# Designing a nanobody against a RelE/StbE family toxin

The target is an addiction module toxin of the RelE/StbE family.

Target sequence: MMELHWTTHAIQDREAIYDYIEANNPSAALALDELFAEKAARLINQPSLGRPGRVPGTREWVAHQNYILVYDVVGRSVRMLRILHAARQWPP

Starting nanobody, numbered sequentially along the chain: QVQLVESGGGVVQPGRSLRLSCAASGFTISYFTTGWYRQAPGKQRELVAYILSFGDRTRYADSVKGRFTISRDNSKNTMYLQMNSLKPEDTAVYYCARLVSADGDDHYWGQGTQVTVSS

Backbone model:
């Protein structure tokens, strides 16, 4: 079975999104972050759900109307690389 | 299948401590937000504490801050609740849960363990 790993940058993205929303709506922040966790866990069994990403070697999954999960698959690991806001230009 | 099994409840005197355990199976506990709820007789089930799936960040209900500590041991796939300075108002059935996003219908619940604080 594949393993799920969140890189430092992806954790920083999760923290930034969580803190931004929590300031005004703690329950919405929790619900959204749990959605990211659930969607990422689906990739353990379905790593091809995302499309080839804008950075070679990565995949992107529009897992929420406003957020894109960026990941890659290396060996038996799904590695979460970033969570991008859908309107955000990336890479800069 | 997702399973959560609580243990460690009991009867204790006020001011004493208990440690509850929640053994998880069917999922990797560190991938999800998990927490503890409690339900006193005649009351609604209330959130006590949760530990986020990232950054080991924790949150507590105001009524337990400074007295209770949530933690997990990922190598044992187990979550804990250390309950210090127990009060009679902490008497409840304690449930562990895997929290579900807004898209889900309900959290995944354990069967509960009774904690009774009385003289």
């Amino acid at each position: 079975m594949m393993e799920l790993h969140w890189t430092t940058h992806a954790i920083q993205d999760r923290e930034a999104i969580y803190d931004y929303i929590e300031a005004n709506n703690p329950s919405a922040a929790l619900a959204l972050d749990e959605l990211f966790a659930e969607k990422a866990a689906r990739l353990i069994n379905q790593p091809s759900l995302g499309r080839p990403g804008r950075v070679p070697g990565t995949r992107e999954w529009v897992a929420h109307q406003n957020y894109i999960l960026v990941y890659d698959v290396v060996g038996r690991s799904v590695r979460m690389l970033r969570i991008l806001h859908a309107a955000r230009q990336w890479p800069p | 299948q997702v399973q959560l099994v609580e243990s460690g409840g009991g009867v204790v005197q006020p001011g004493r401590s208990l440690r509850l355990s929640c053994a998880a199976s069917g999922f990797t506990i560190s991938y999800f937000t998990t927490g503890w709820y409690r339900q006193a007789p005649g009351k609604q089930r209330e959130l006590v504490a949760y530990i986020l799936s990232f950054g080991d960040r924790t949150r507590y209900a105001d009524s337990v801050k400074g007295r209770f500590t949530i933690s997990r041991d990922n190598s044992k796939n187990t979550m804990y609740l250390q309950m210090n300075s127990l009060k009679p108002e902490d008497t409840a059935v304690y449930y562990c849960a895997r929290l579900v996003s807004a898209d889900g219908d309900d959290h995944y619940w354990g069967q509960g363990t009774q904690v009774t604080v009385s003289s």

All structures and binding effects described here are inferred by computation, and none has been measured.

1. What effect does changing the binder's Leu52 to Ala have on binding? An unfavourable one: binding is predicted to suffer. Leu52, in the CDR2 loop, rests against the target's Tyr18, whereas alanine keeps no lasting contact. The binder's Tyr50 gains a hydrogen bond to that same tyrosine, but this apparently cannot replace a hydrophobic side chain long enough to reach the ring. The starting design remains the running best.

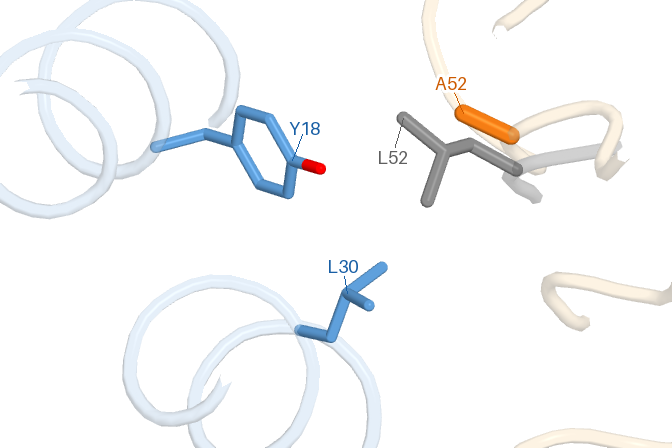
Leu52 to Ala near target Tyr18 and Leu30, with the old side chain in gray, the new one in orange and target residues in blue. Here and below, any dashes link polar atoms that lie close in one sampled model; the discussion ignores those that don't recur across predictions.

2. Does the nanobody bind more tightly or more loosely with Tyr50 to Met? Neither; it is predicted to bind about as well as the running best. Tyr50 in CDR2 lies against the target's Leu30, and methionine has no steady partner. That contact seems to contribute little, perhaps because the binder's Thr33 and Leu99 also cover the leucine. The substitution is not kept.

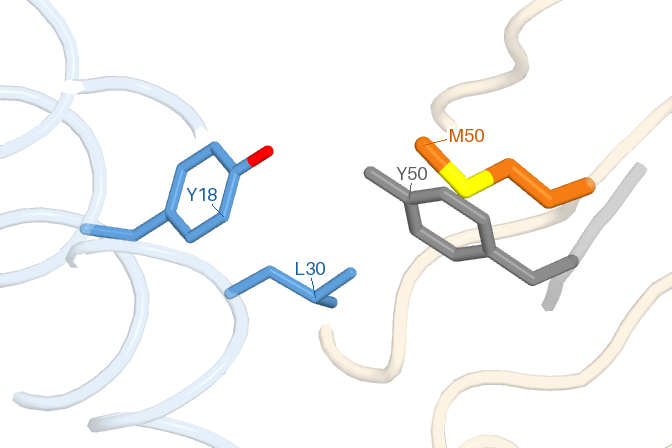
Tyr50 to Met, shown with target Tyr18 and Leu30.

3. What should we expect from Phe54 to Glu in the binder's CDR2? Probably much weaker binding. Phe54 lies against the target's Arg14, Glu15, Tyr18 and Asp33, and with glutamate no reliable bound arrangement emerges. Charged residues have carbon stems that an aromatic ring can cover. Glutamate likely gives up that packing while bringing a negative charge close to two acidic residues.

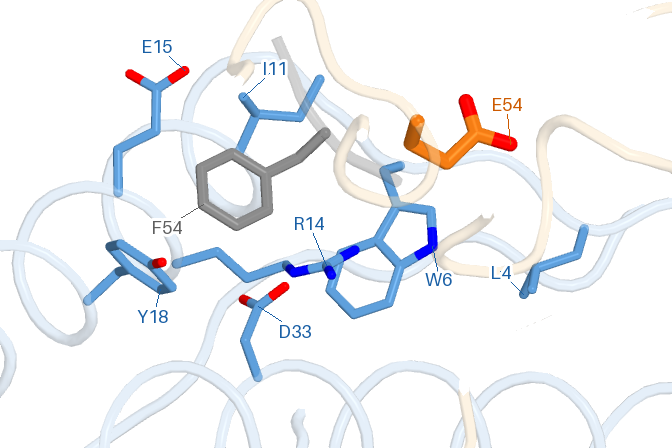
Phe54 to Glu among target residues including Arg14, Glu15, Tyr18 and Asp33.

4. Does Phe32 to Lys, in the binder's CDR1, damage binding? It does; predicted binding falls sharply. Phe32 sits on the target's Glu38 and Ala41, about a helical turn apart, and the lysine design cannot be placed on the target with confidence. A positive charge beside a glutamate looks attractive, but the result suggests that covering this stretch of helix with a ring matters more.

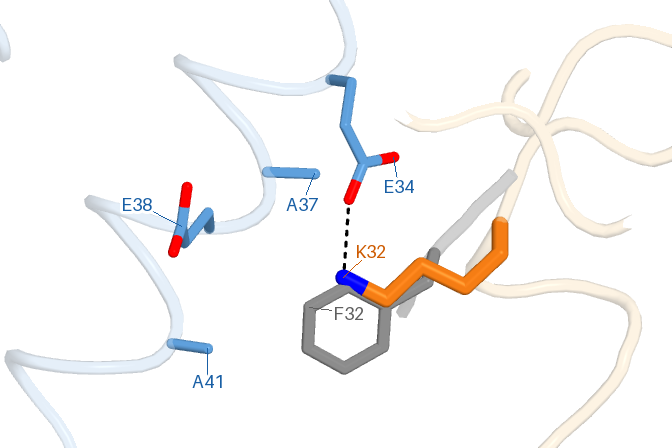
Phe32 to Lys beside target Glu34, Ala37, Glu38 and Ala41.

5. How does a binder with Phe54 to Arg compare with the running best? Its binding is likely to be severely impaired. Arginine could in principle pair with the target's Glu15 or Asp33, both touched by the original ring, but the target's Arg14 is also close, and no dependable complex is found. Since both charges fare badly here, the position probably needs an uncharged packing surface.

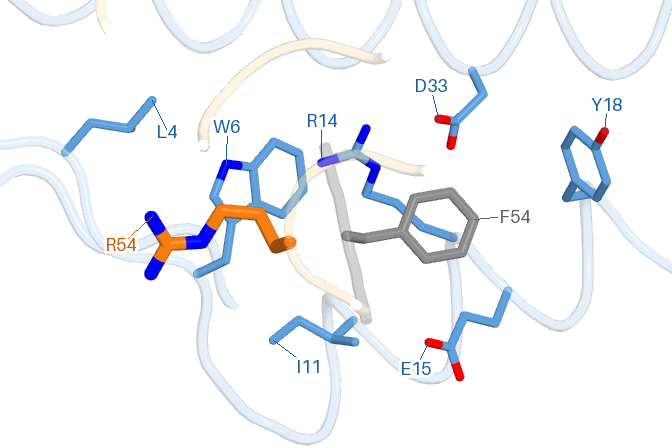
Phe54 to Arg, with target Arg14, Glu15, Tyr18 and Asp33 among the residues drawn.

6. How does Tyr31 to Lys in the binder's CDR1 affect binding? Very unfavourably, according to the prediction. Tyr31 hydrogen bonds to the backbone of the target's Leu4 and nestles against that residue and Ile44. The lysine design has no trustworthy bound structure to inspect, though a flexible, charged side chain is plausibly a poor partner for these two hydrophobic residues.

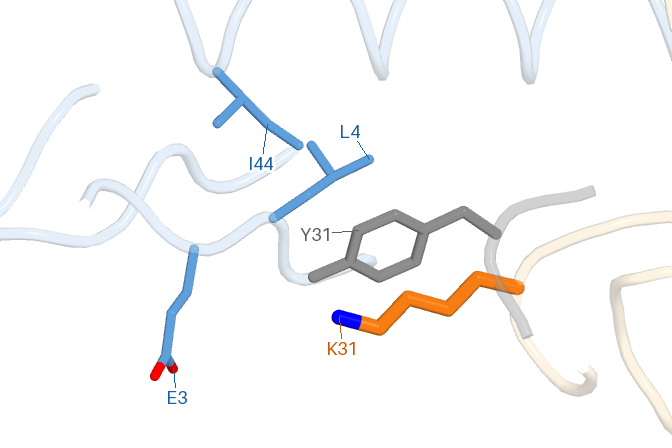
Tyr31 to Lys near target Glu3, Leu4 and Ile44.

7. Is binding tighter or looser when the nanobody carries both Thr33 to Tyr and Tyr50 to Met? It is predicted to be far looser. Both original residues touch the target's Leu30, and Thr33 in CDR1 also hydrogen bonds to the target's Glu34 through its backbone and side chain. The new design finds no convincing placement. Tyr50 to Met was neutral alone, so suspicion falls on a ring too bulky for position 33, although the substitutions may interact.

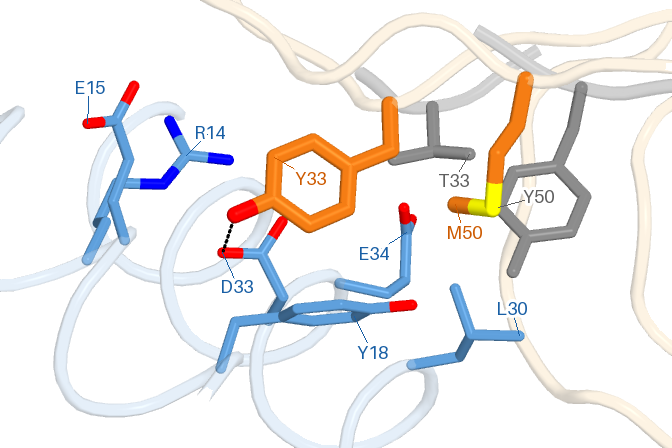
Thr33 to Tyr and Tyr50 to Met, with target residues including Tyr18, Leu30, Asp33 and Glu34.

8. What is the expected outcome of Phe32 to Met in the binder? Probably diminished binding. Methionine still touches the target's Glu38 but trades Ala41 for Ala37. Elsewhere, binder Tyr50 gains a hydrogen bond to target Tyr18, and binder Arg57 settles against target Glu15. The loss is milder than with lysine, which suggests that being hydrophobic helps here, though a flexible chain does not match a flat ring.

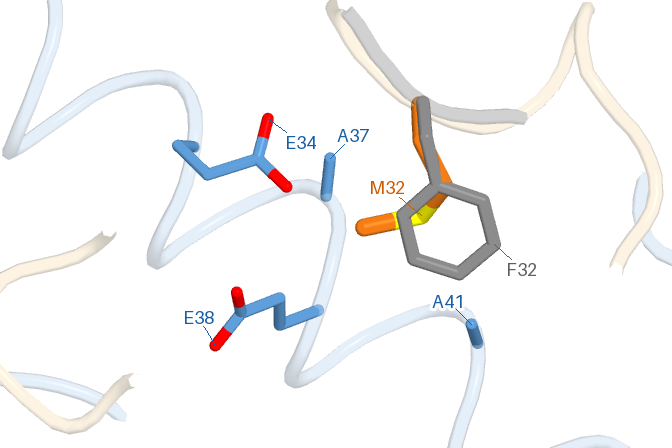
Phe32 to Met alongside target Glu34, Ala37, Glu38 and Ala41.

9. Does changing the binder's Leu52 to Asp harm binding? It does, and the predicted loss is large. Leucine leans on the target's Tyr18, while the aspartate design yields no credible complex. This is a worse result than alanine gave, so lost packing may be only part of the cost. Moving a charge out of water and against an aromatic ring probably adds to it.

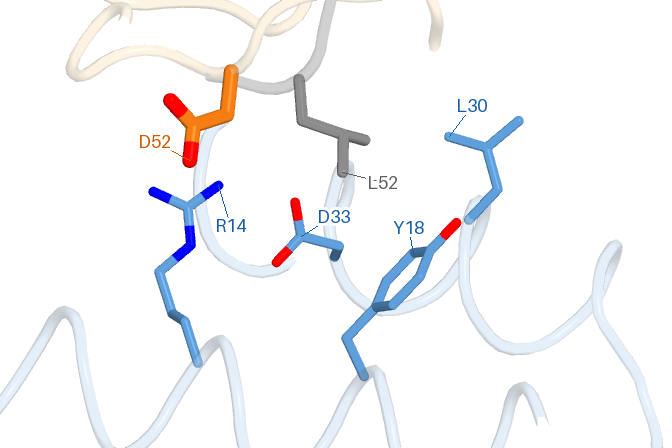
Leu52 to Asp near target Arg14, Tyr18, Leu30 and Asp33.

10. Where does Thr33 to Gln leave the nanobody relative to the running best? Its binding is likely impaired. Glutamine stays against the target's Leu30 and hydrogen bonds to its backbone, but threonine's bonds to target Glu34 disappear. Binder Arg98 forms a salt bridge with that glutamate, and binder Tyr50 bonds to target Tyr18. These additions do not rescue the design, possibly because a long polar side chain suits this partly hydrophobic spot poorly.

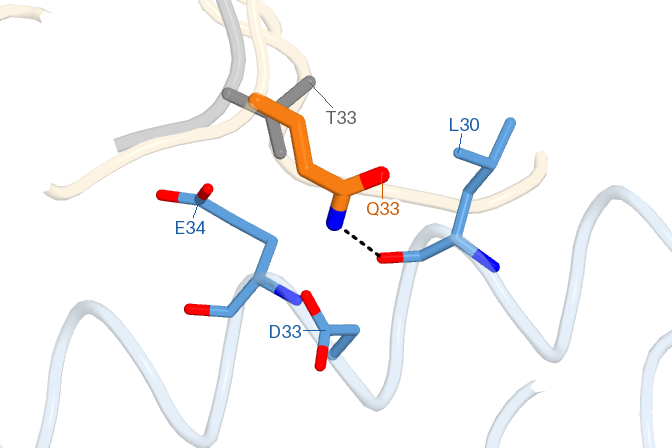
Thr33 to Gln with target Leu30, Asp33 and Glu34.

11. What is the joint effect of Tyr31 to Leu and Leu99 to Ile in the binder? Unfavourable: modelled binding weakens. Leu31 only grazes the target's Leu4 and Ala37, giving up tyrosine's hydrogen bond and its close fit with target Leu4 and Ile44. In CDR3, Ile99 merely brushes target Leu30 and Glu34, where leucine sat firmly on Leu30. Binder Tyr50 again bonds to target Tyr18. Both substituted sites lose packing, so neither can be blamed alone.

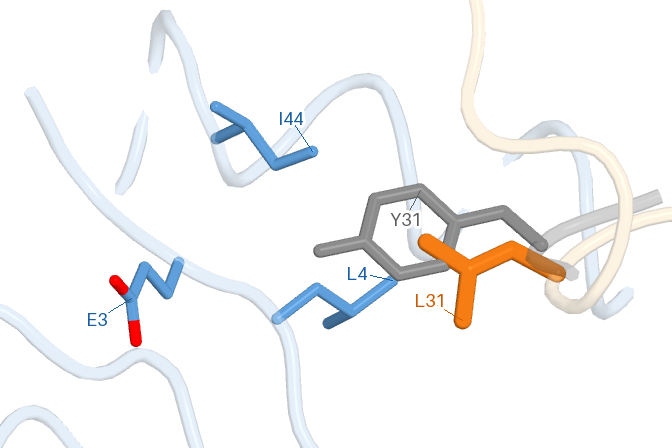
Tyr31 to Leu beside target Glu3, Leu4 and Ile44.

12. Does Tyr50 to Asp tighten or loosen the nanobody's hold? Neither; computed binding is about the same. Aspartate loses the contact with target Leu30 and finds no stable replacement. Meanwhile, binder Phe32 and Arg98 engage target Glu34, and binder Arg59 hydrogen bonds to target Tyr18. With methionine and aspartate both tolerated, position 50 looks peripheral. The starting design is still the running best.

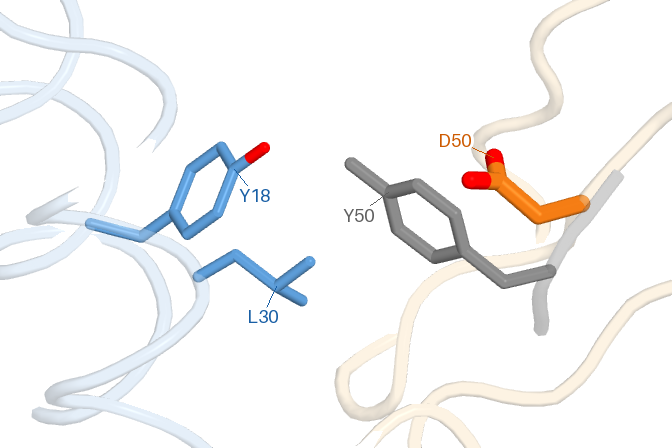
Tyr50 to Asp, shown with target Tyr18 and Leu30.

13. What should we expect from Ala102 to Leu in the binder's CDR3? Probably improved binding. Alanine scarcely reaches the target's Ala31, whereas leucine spreads over target Pro26, Ser27 and Leu30. The larger side chain likely buries hydrophobic surface that was going unused. Target Glu34 also gains packing from binder Phe32 and a salt bridge from binder Arg98, while binder Phe54 leaves target Asp33. This design becomes the running best.

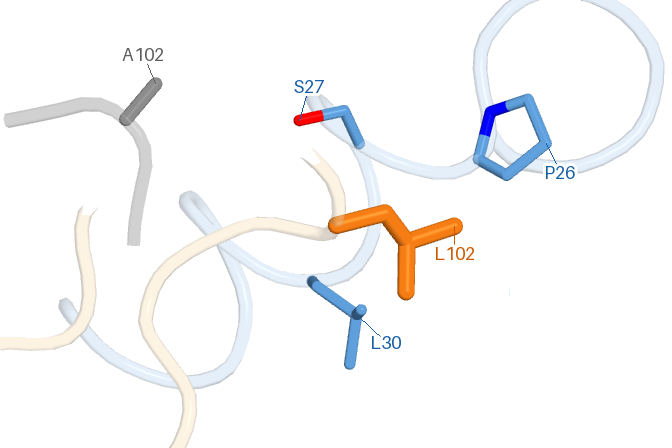
Ala102 to Leu near target Pro26, Ser27 and Leu30, with the old binder laid onto the new pose.

14. Do Arg57 to Leu and Asp103 to Asn together damage the nanobody's binding? They do; it is predicted to suffer greatly. In the running best, Arg57 in CDR2 forms salt bridges with the target's Glu15 and Asp19, but leucine only skims Glu15. Position 103 in CDR3 has no persistent contact either way. Binder Tyr31 also loses its current contacts with target Trp6 and Arg14, and binder Phe32 leaves target Glu34, though binder Phe54 regains target Asp33. The lost charge pairing is the likeliest cause, but it is not tested alone.

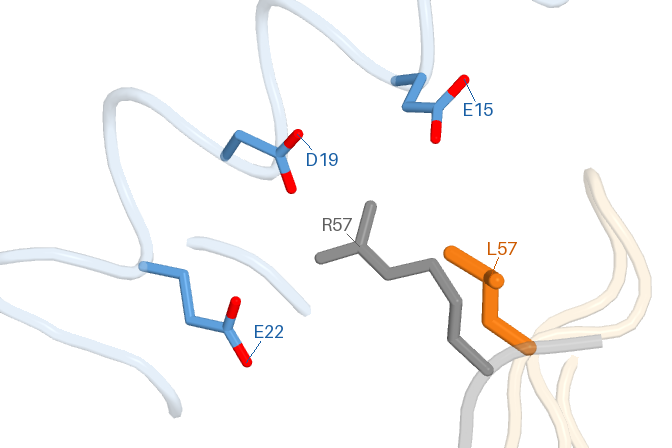
Arg57 to Leu near target Glu15, Asp19 and Glu22.

15. How does a binder with Phe32 to Tyr and His107 to Asn compare with the running best? Its binding is likely improved. Tyrosine keeps the ring against target Glu34 and Ala37, drops the packing with Glu38, and adds a hydrogen bond to the backbone of Ala37. Binder Thr33 eases away from target Leu30. Position 107 in CDR3 has no steady partner before or after, so the new hydroxyl is a plausible explanation, though credit belongs to the pair. Both substitutions join Leu102 in the running best.

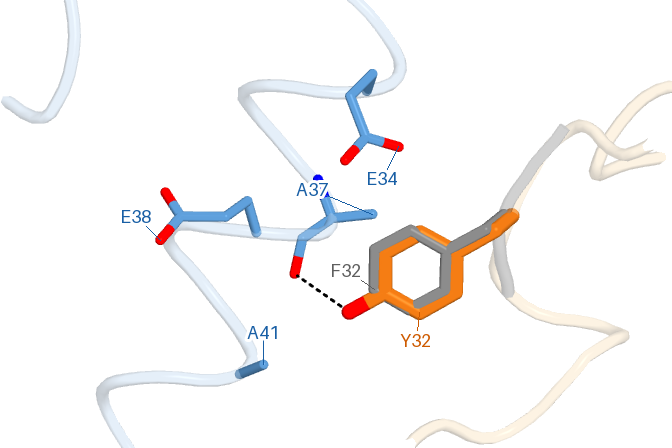
Phe32 to Tyr beside target Glu34, Ala37, Glu38 and Ala41.

16. What effect does changing the binder's Tyr31 to Thr have? A strongly unfavourable one on predicted binding. Like tyrosine, threonine touches the target's Trp6 and uses its own backbone to hydrogen bond to target Arg14. Binder Thr33 even recovers its packing with target Leu30. The contacts do not explain so large a loss, and Tyr31 stays.

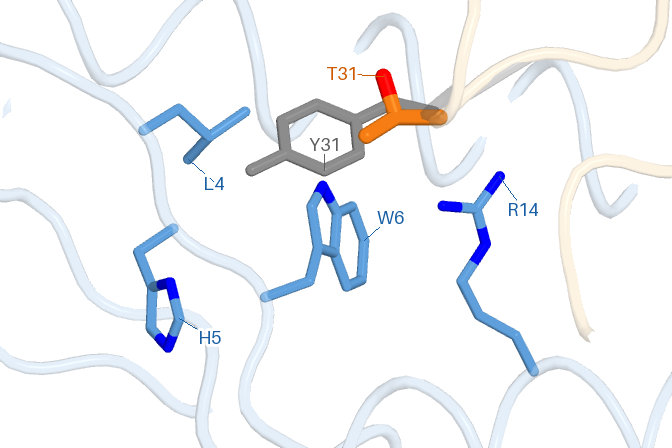
Tyr31 to Thr with target Leu4, His5, Trp6 and Arg14.

17. Does the nanobody bind more tightly or more loosely with Tyr31 to Asp? More loosely than the running best, by prediction. The backbone hydrogen bond to target Arg14 survives, as it needs no particular side chain, but the packing against target Trp6 goes. Binder Leu102 also slips off target Pro26, while binder Thr33 returns to target Leu30. Every design lacking Tyr31 has fared worse, which suggests that its broad ring is hard to replace.

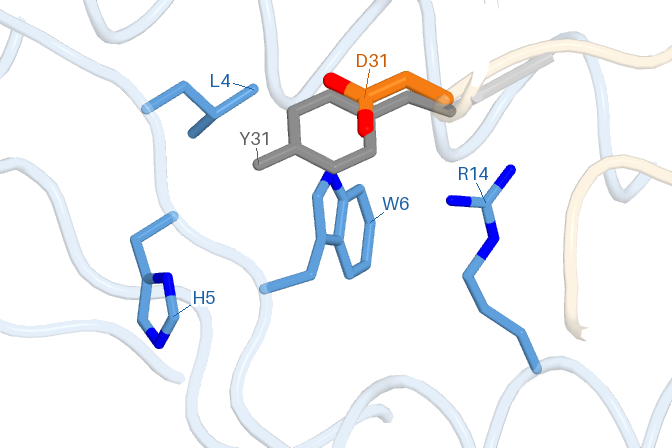
Tyr31 to Asp near target Leu4, His5, Trp6 and Arg14.

18. What is the expected outcome of combining Tyr32 to Arg with Phe54 to Glu in the binder? Probably greatly diminished binding. Arg32 forms a salt bridge with target Glu34 and touches Glu38, but loses Ala37. Glu54 meets target Trp6 in place of Arg14, Glu15 and Tyr18. Binder Thr33 regains target Leu30 and Glu34, yet binder Tyr31 lets go of target Trp6 and Arg14, and binder Ser53 loses a hydrogen bond to target Asp33. Phe54 to Glu was very costly alone in the starting design, so arginine's share is unclear.

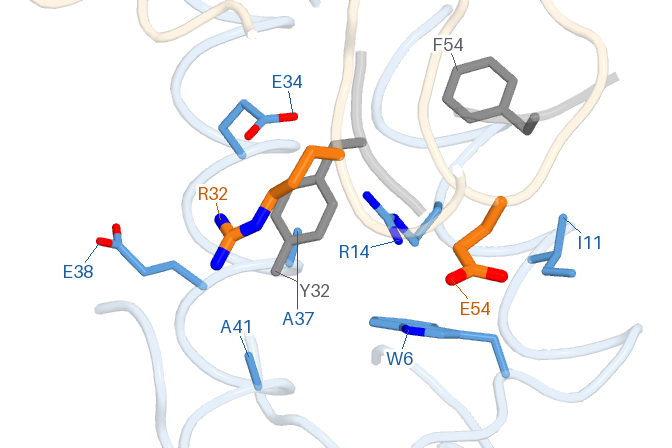
Tyr32 to Arg and Phe54 to Glu among target residues including Trp6, Arg14, Glu34 and Glu38.

19. Does changing the binder's Thr33 to Ile harm binding? It doesn't; predicted binding improves. In the running best, threonine only brushes the target's Leu30 and Asp33, while isoleucine fits against both and reaches target Tyr18. It keeps threonine's branched shape and adds hydrophobic bulk, which may fill the space better than polar glutamine or large tyrosine. Binder Tyr31 gains packing with target Leu4, binder Tyr32 hydrogen bonds to target Glu38, and binder Phe54 shifts from target Glu15 and Tyr18 to Trp6. The substitution is kept.

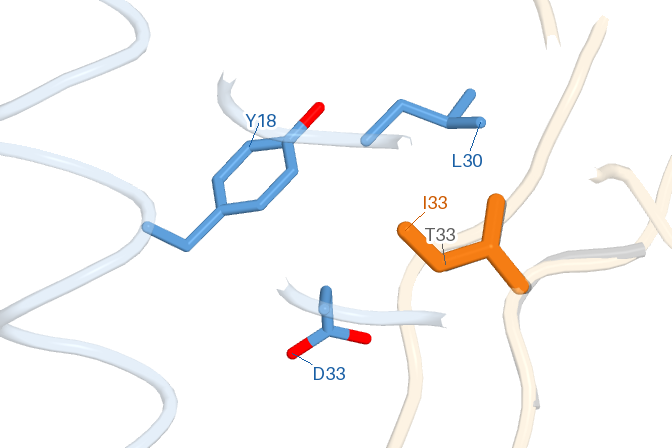
Thr33 to Ile with target Tyr18, Leu30 and Asp33.

The best design overall carries Phe32 to Tyr, Thr33 to Ile, Ala102 to Leu and His107 to Asn. It is predicted to bind far better than the starting nanobody, and its interface is modelled with confidence.

Final sequence: QVQLVESGGGVVQPGRSLRLSCAASGFTISYYITGWYRQAPGKQRELVAYILSFGDRTRYADSVKGRFTISRDNSKNTMYLQMNSLKPEDTAVYYCARLVSLDGDDNYWGQGTQVTVSS

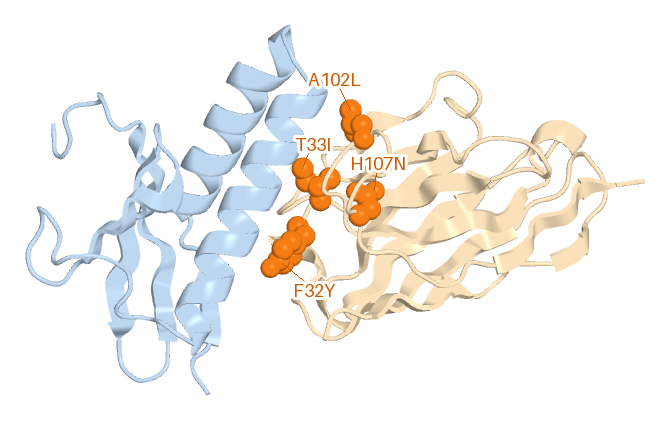
The whole final complex, with the target in pale blue, the binder in pale orange and the side chains that differ from the start as orange spheres.

Against this target, the predictions favour aromatic side chains at binder positions 31, 32 and 54. Tyr31 covers the target's Leu4 and Trp6, Tyr32 lies along the target helix at Glu34 and Ala37 while bonding to Glu38, and Phe54 meets target Trp6, Ile11 and Arg14. They also favour branched hydrophobic side chains around the target's Tyr18 and Leu30. The binder supplies these through Ile33, Leu52, Leu99 and Leu102, the last extending the coverage to target Pro26 and Ser27.

Positive charge appears useful where it complements this packing. In the modelled complex, binder Arg57 pairs with target Glu15 and Asp19, binder Arg59 with target Glu22, and binder Arg98 with target Glu34 and Glu38, although none of these arginines is tested alone. Binder position 50 seems tolerant of change.

The predictions argue against charged or smaller replacements for the binder's three key rings, alanine or aspartate at position 52, and a long polar side chain, or probably a bulky ring, at position 33. Although this face of the target is rich in acidic residues, the favoured designs keep their existing rings and arginines and add close packing around them.